# Designing a minibinder against a Bacteroides NifU N-terminal domain protein

The target, a NIF system FeS cluster assembly NifU N-terminal domain-containing protein from an unclassified Bacteroides: MVTIRKILKDCGYSDKAIAYYINRVNVGVIDKPTIQHAITGPCGDTIEYYFIIESNVIREVKFLAIGCPGIYSSGSALTTMILGKTPEQAIRLHVEDIVDFLEGVPEMKMECVVLAKKGMDEALVNL

The starting binder, 63 residues long: MKKYRELEKIVLSFDPDVGPSEETWEEADRILEEIMKENPDKKLKIEMRITLTSFEVTIYVEE

Folding the sequences together gives this model.
Amino acid sequence: MVTIRKILKDCGYSDKAIAYYINRVNVGVIDKPTIQHAITGPCGDTIEYYFIIESNVIREVKFLAIGCPGIYSSGSALTTMILGKTPEQAIRLHVEDIVDFLEGVPEMKMECVVLAKKGMDEALVNL
Amino acid sequence: MKKYRELEKIVLSFDPDVGPSEETWEEADRILEEIMKENPDKKLKIEMRITLTSFEVTIYVEE
Repeated sequence: MVTIRKILKDCGYSDKAIAYYINRVNVGVIDKPTIQHAITGPCGDTIEYYFIIESNVIREVKFLAIGCPGIYSSGSALTTMILGKTPEQAIRLHVEDIVDFLEGVPEMKMECVVLAKKGMDEALVNL
Repeated sequence: MKKYRELEKIVLSFDPDVGPSEETWEEADRILEEIMKENPDKKLKIEMRITLTSFEVTIYVEE
């Protein structure tokens, strides 16, 4: 009885991280966004953010990605955590906050979490 | 230093506007189960990747 979900669990993804990945939480595009920004990591994983920011508040945020489950879980977590916040509040989040929100990811996937955070910070620092 | 070679690659397309469906995940599970049944004595490593249009599972065998 082998499933994709069981394999991810055995790798060290939490149930929450798997659920975010499978359900594609906040995956998508925004037409005519305030900010659109992509980052590609050394391994070739890519994440692209779309924001609507009005009155210094993140009103909408979505992302696309190409890569492993770790980049998707991280993007889904981060976009969930920052909705309704100011860009300054979002930038102050740490990688550890994302991992804690997800209730754990594999240690070998920490670079995916770092990439997702870096990409978001790059997008928002240009405001 | 473990060495791996690619044994199989599963590529399942999906509608990019909708994303992978439950059927996409179930089909991946079925194919993966069959590959593991066909290779019972091998040490396998599984990598997963989603692109904008496909879910990809690559199965490697340890040599």

The target presents a hydrophobic helical patch (Val2, Ile4, Ile7, Leu8, Tyr21, Ile22, Pro69, Tyr72) beside a strand running from Leu64 to Gly67, with Asp45 and Arg24 nearby. The binder meets this site mainly with its first helix, its second strand and adjoining loops. Every structure and every effect on binding described here comes from computation, not experiment.

## Trial 1: P20D, E33V, V57Y

Do these substitutions do anything to binding at all?

Prediction: yes, they weaken it greatly, and no reliable complex emerges. In the starting design, binder Pro20 rests on target Arg24, binder Glu33 hydrogen-bonds to the backbone of target Val2, and binder Val57 grazes target Ile4. Valine's side chain cannot make that hydrogen bond, but any of the three changes could be responsible.

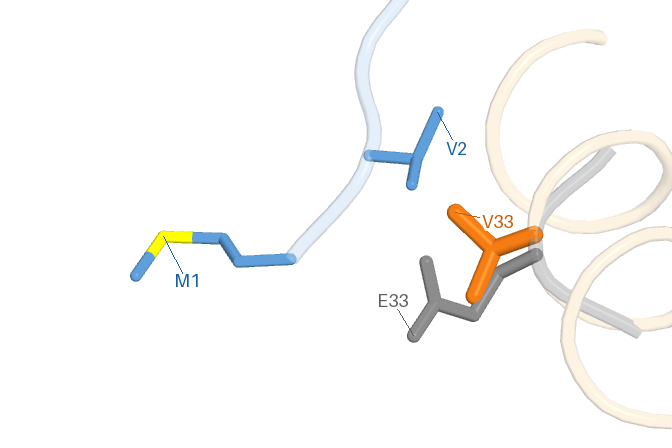
E33V laid onto the earlier design's pose near target Met1 and Val2, with the old side chain gray, the new one orange and target residues blue. Each close-up shows one of several predicted models, with close polar atoms joined by dashes; the text follows the consensus of the predictions, so the two can differ.

## Trial 2: L32W, E33D, V57T

How would you rate this set: helps, hurts, or neutral?

Prediction: it hurts badly, leaving the binder's placement uncertain. Leu32, on the binder's first helix, normally sits against target Val2 and Ile7. Tryptophan may be too large there, and aspartate may fall short of Glu33's hydrogen bond, though neither is tested alone.

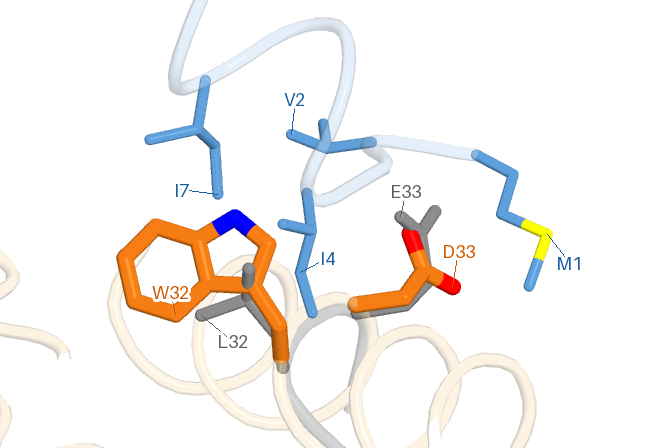
L32W and E33D with target Met1, Val2, Ile4 and Ile7.

## Trial 3: T51W

What's the binding verdict on T51W?

Prediction: indifferent, with no real change. Tryptophan in this binder loop touches target Ile66, as threonine does. Elsewhere, binder Ile50 gains target Pro69, while binder Met48 loses target Ile7 and binder Phe55 loses target Ile4. The extra bulk seems to buy nothing.

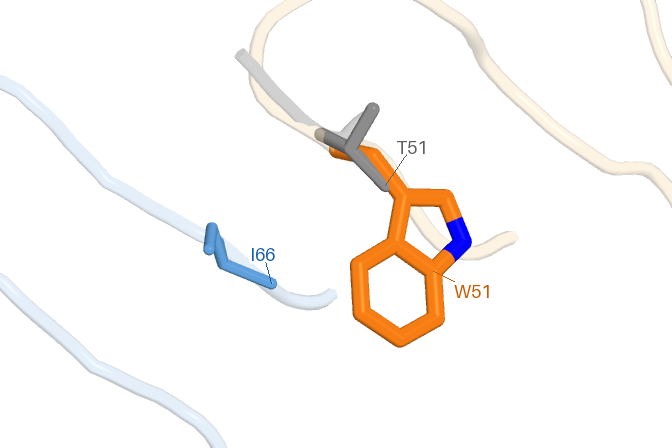
T51W beside target Ile66.

## Trial 4: L32A

Does L32A do anything to binding at all?

Prediction: yes, it weakens it sharply, and the complex cannot be placed with confidence. This time binder Leu32 changes alone. Alanine suits a helix, so the likelier problem is the lost hydrophobic surface against target Val2 and Ile7.

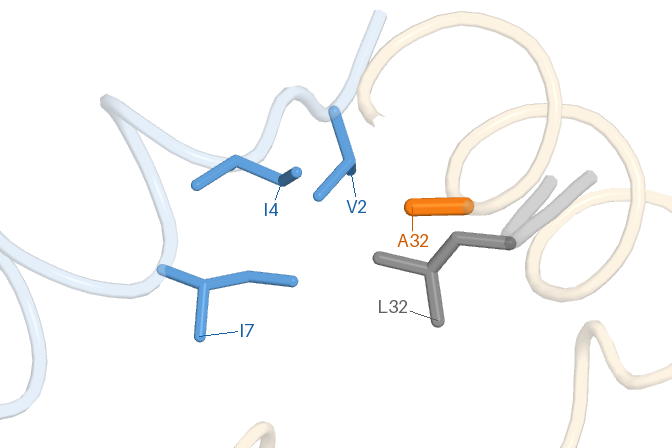
L32A with target Val2, Ile4 and Ile7.

## Trial 5: D29L

Where does D29L fall: helpful, harmful, or neutral?

Prediction: very harmful, with no dependable binding arrangement. Asp29, on the binder's first helix, touches target Thr3 and hydrogen-bonds to the backbone of target Ile4. Near the start of a helix, backbone NH groups lack partners, and aspartate can cap them. Leucine cannot, which plausibly explains the loss.

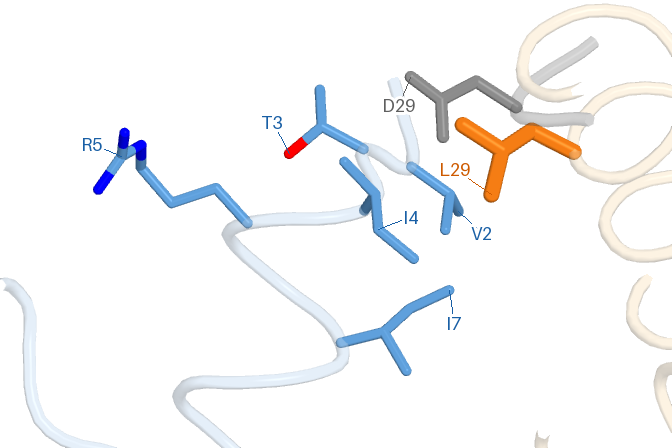
D29L with target Val2, Thr3, Ile4, Arg5 and Ile7.

## Trial 6: P20E, M36L, R49Q

What's the verdict on these three?

Prediction: unfavorable, with weaker binding. Binder Glu20 and Leu36 keep their predecessors' contacts with target Arg24 and Val2. Binder Gln49 still meets target Gly67 but lacks arginine's salt bridge to target Asp45. Binder Leu32 also leaves target Val2 and Ile7, and binder Thr51 leaves target Ile66, so the cause is unresolved.

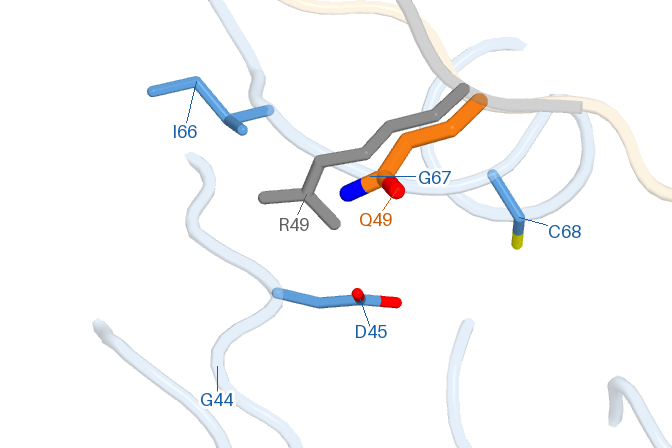
R49Q with target Asp45, Ile66 and Gly67.

## Trial 7: V18N, M36I, V57T

Does this combination affect binding?

Prediction: yes, it weakens it. Binder Ile36 touches target Val2 just as methionine does. Polar residues replace binder Val18 and Val57, ending their faint contacts with target Arg24 and Ile4, respectively. Such small contact changes do not readily explain the result.

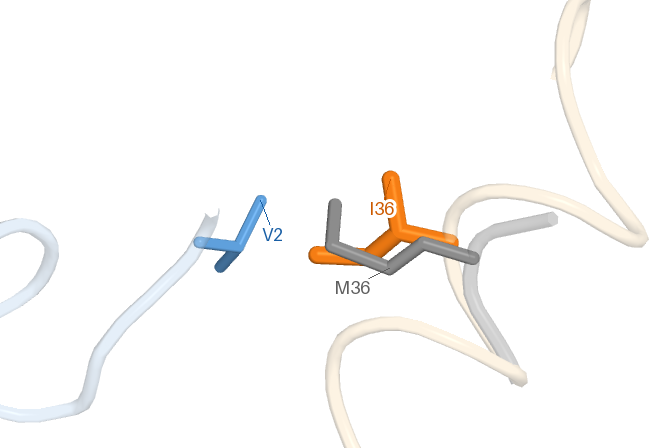
M36I beside target Val2.

## Trial 8: V18L, G19P, I50Y

How do these rate: help, harm, or neither?

Prediction: neither. Binder Tyr50 keeps isoleucine's contacts with target Tyr21 and Tyr72 and its backbone bond to target Gly67. It also reaches target Arg24 and hydrogen-bonds to the backbone of target Tyr21. Binder Leu18 has no steady partner, and binder Pro19 only brushes target Asn23 and Arg24. Losses may offset the gains, as binder Trp25 leaves target Tyr21 and binder Thr51 leaves target Ile66.

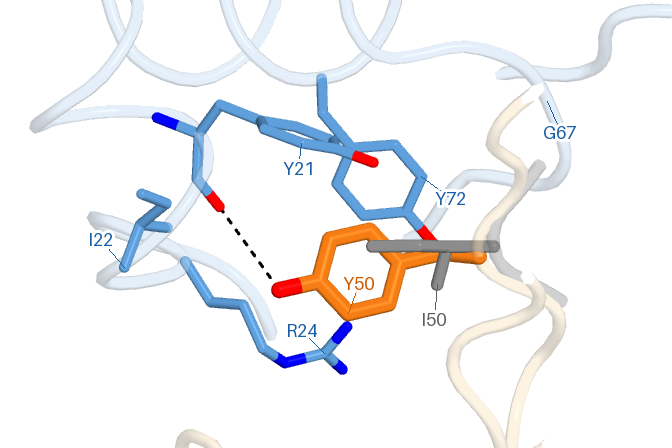
I50Y with target Tyr21, Arg24, Gly67 and Tyr72.

## Trial 9: L32E

What's the binding verdict on L32E?

Prediction: strongly unfavorable, and no trustworthy complex forms. Glutamate brings a charge to where binder Leu32 meets the nonpolar target Val2 and Ile7. Taken with the alanine and tryptophan trials, this suggests a need for a medium-sized hydrophobic side chain.

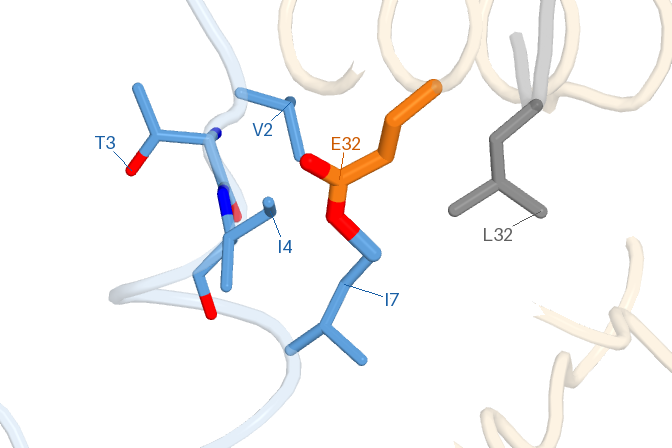
L32E with target Val2, Thr3, Ile4 and Ile7.

## Trial 10: G19V, R49K, F55L

Do these substitutions change binding at all?

Prediction: yes, they weaken it. Binder Lys49 keeps the positive charge but loses the salt bridge to target Asp45, only skimming target Ile66 and Gly67. Binder Leu55 has a lighter hold on target Ile4 than phenylalanine does. Binder Val19 gains target Asn23, apparently too little to compensate.

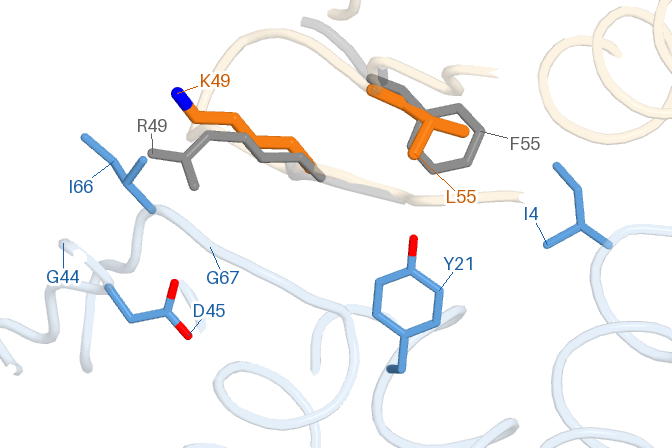
R49K and F55L with target Ile4, Tyr21, Asp45, Ile66 and Gly67.

## Trial 11: A28F, I50L, F55Y

Would you rate this set as helping, hurting, or neutral?

Prediction: it hurts severely, and the binder finds no convincing position. In the running best, binder Ala28 and Phe55 both lie by target Ile4, and binder Ile50 meets target Tyr21 and Tyr72. Enlarging two side chains around target Ile4 may crowd it, but the three effects cannot be separated.

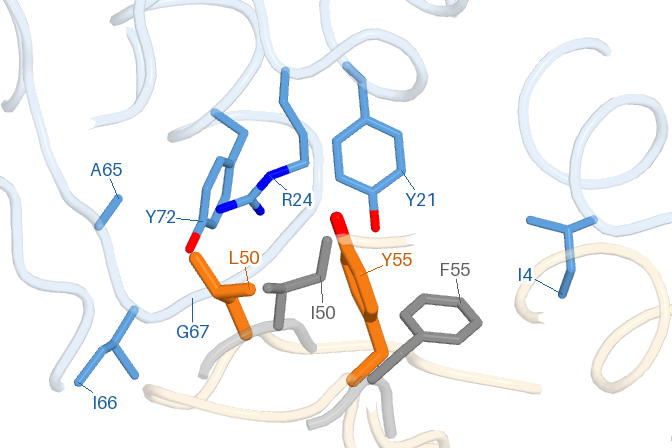
I50L and F55Y laid onto the earlier design's pose, with target Ile4, Tyr21, Gly67 and Tyr72.

## Trial 12: M48F

What's the verdict on M48F?

Prediction: highly favorable, with much stronger binding. On the binder's second strand, Phe48 touches the same target residues as methionine: Ile4, Ile7, Leu8 and Pro69. A broad, rigid ring probably fills this hydrophobic pocket better than a flexible chain.

The surrounding contacts shift too. Target Met1 now meets binder Trp25 and Asp29, and its backbone hydrogen-bonds to binder Glu26. Binder Leu32 and Met36 release target Val2, and binder Leu52 releases target Leu64. M48F is carried forward in the new running best.

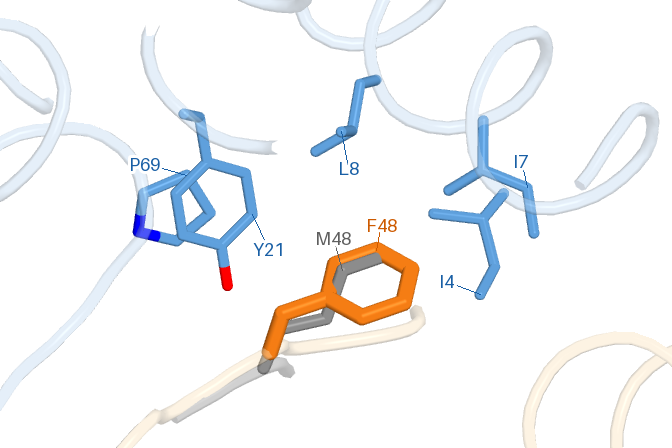
M48F with target Ile4, Ile7, Leu8, Tyr21 and Pro69.

## Trial 13: W25F, L52R, F55W

Do these three do anything to binding?

Prediction: yes, they weaken it. The smaller ring of binder Phe25 loses target Ile4, though it gains target Arg24. Binder Arg52 only grazes target Ile66, a nonpolar neighbor that presumably prefers leucine. Binder Trp55 adds a hydrogen bond to target Tyr21, but binder Glu26 loses its bond to target Met1. No single culprit is isolated.

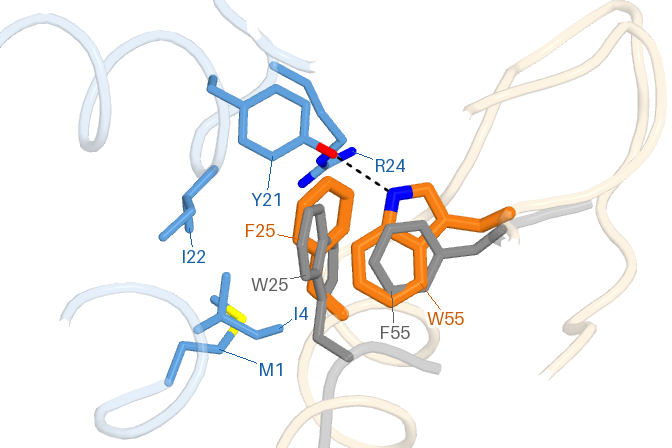
W25F and F55W with target Met1, Ile4, Tyr21, Ile22 and Arg24.

## Trial 14: V18E

How does V18E rate: helps, hurts, or neutral?

Prediction: neutral. Binder Val18 lies in a loop, just within reach of target Arg24, and glutamate makes no lasting contact at all. An opposite charge nearby does not guarantee a salt bridge.

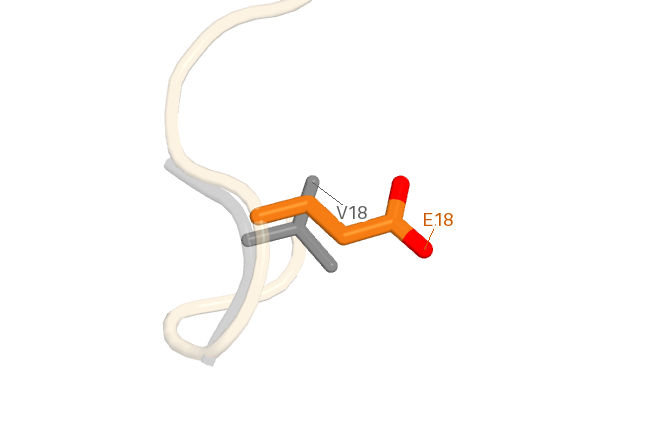
V18E, with no target residue close enough to be drawn.

## Trial 15: G19V, P20R, I50L

What's the binding verdict on this group?

Prediction: very unfavorable, with much weaker binding. Binder Val19 and Arg20 lose touch with target Arg24, perhaps through charge repulsion or an altered loop shape. Binder Leu50 keeps isoleucine's contacts and adds a backbone hydrogen bond to target Tyr72. Yet binder Trp25, Glu26 and Asp29 all lose target Met1, so the damage may lie far from the substitutions.

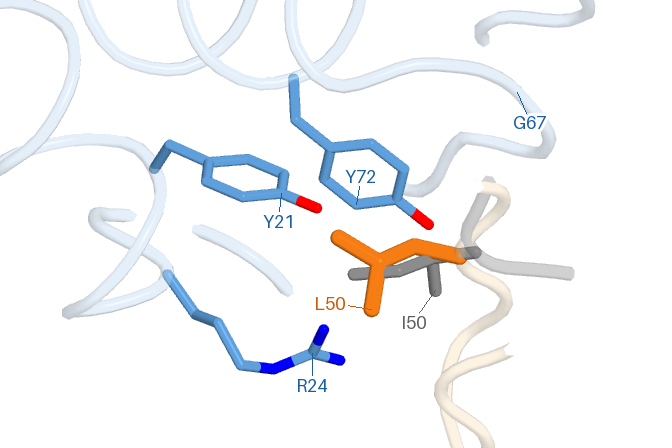
I50L with target Tyr21, Arg24, Gly67 and Tyr72.

## Trial 16: E22M, R49F, I50T

Does this set do anything to binding at all?

Prediction: yes, it strengthens it. Met22, on the binder's first helix, reaches target Met1, where glutamate has no steady contact. Binder Phe49 gives up the salt bridge to target Asp45 and lies against target Ile66 and Gly67. Binder Thr50, a good strand former, loses target Tyr21 but keeps target Tyr72 and the backbone bond to target Gly67. Binder Leu52 regains target Leu64, while binder Thr51 leaves target Ile66.

Added nonpolar contact may outweigh the lost charge pair, though the credit belongs to the set. All three are carried forward.

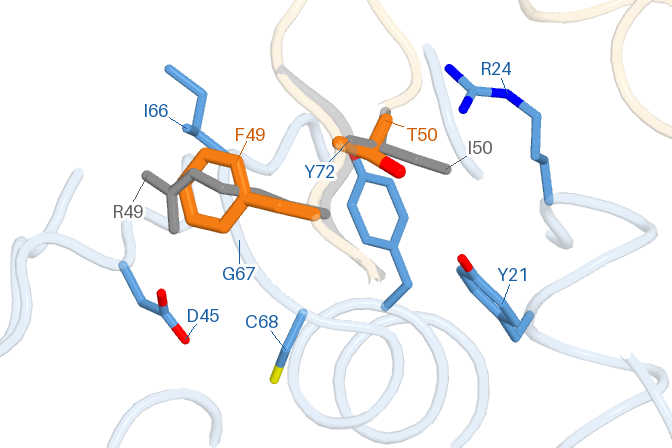
I50T and R49F with target Tyr21, Asp45, Ile66, Gly67 and Tyr72.

## What this target wants

The overall best design carries E22M, M48F, R49F and I50T: MKKYRELEKIVLSFDPDVGPSMETWEEADRILEEIMKENPDKKLKIEFFTTLTSFEVTIYVEE

Its modelled interface is a confident one, and it is predicted to bind far better than the starting design.

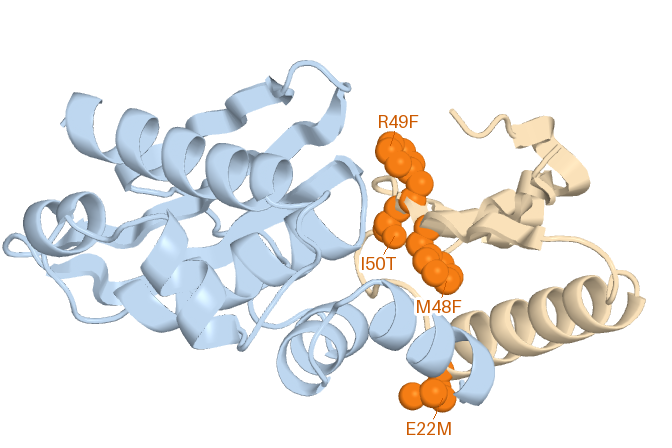
The final complex, with the target pale blue, the binder pale orange and side chains that differ from the start as orange spheres.

The predictions most clearly favor three binder residues: an aromatic Phe48 in the pocket of target Ile4, Ile7, Leu8 and Pro69, a medium-sized hydrophobic Leu32 against target Ile7, and Asp29 hydrogen-bonding to the backbone of target Thr3 and Ile4.

With less certainty, they favor binder Trp25 across target Ile4, Tyr21 and Ile22, binder Met22 and Glu26 at target Met1, and binder Pro20 at target Arg24. Along the target's strand, they favor nonpolar binder Phe49 and Leu52 against Ile66, with binder Thr50 pairing backbone to backbone with Gly67. The salt bridge to target Asp45 appears dispensable in that setting.

Extra bulk at binder position 51 or a negative charge at 18 brings no predicted gain. The predictions argue against a tiny or charged side chain at binder position 32 and against trading Asp29 for a hydrophobic one. Replacing binder Pro20 or Phe55, or putting leucine at 50, also warrants caution, although these changes appear only in combinations.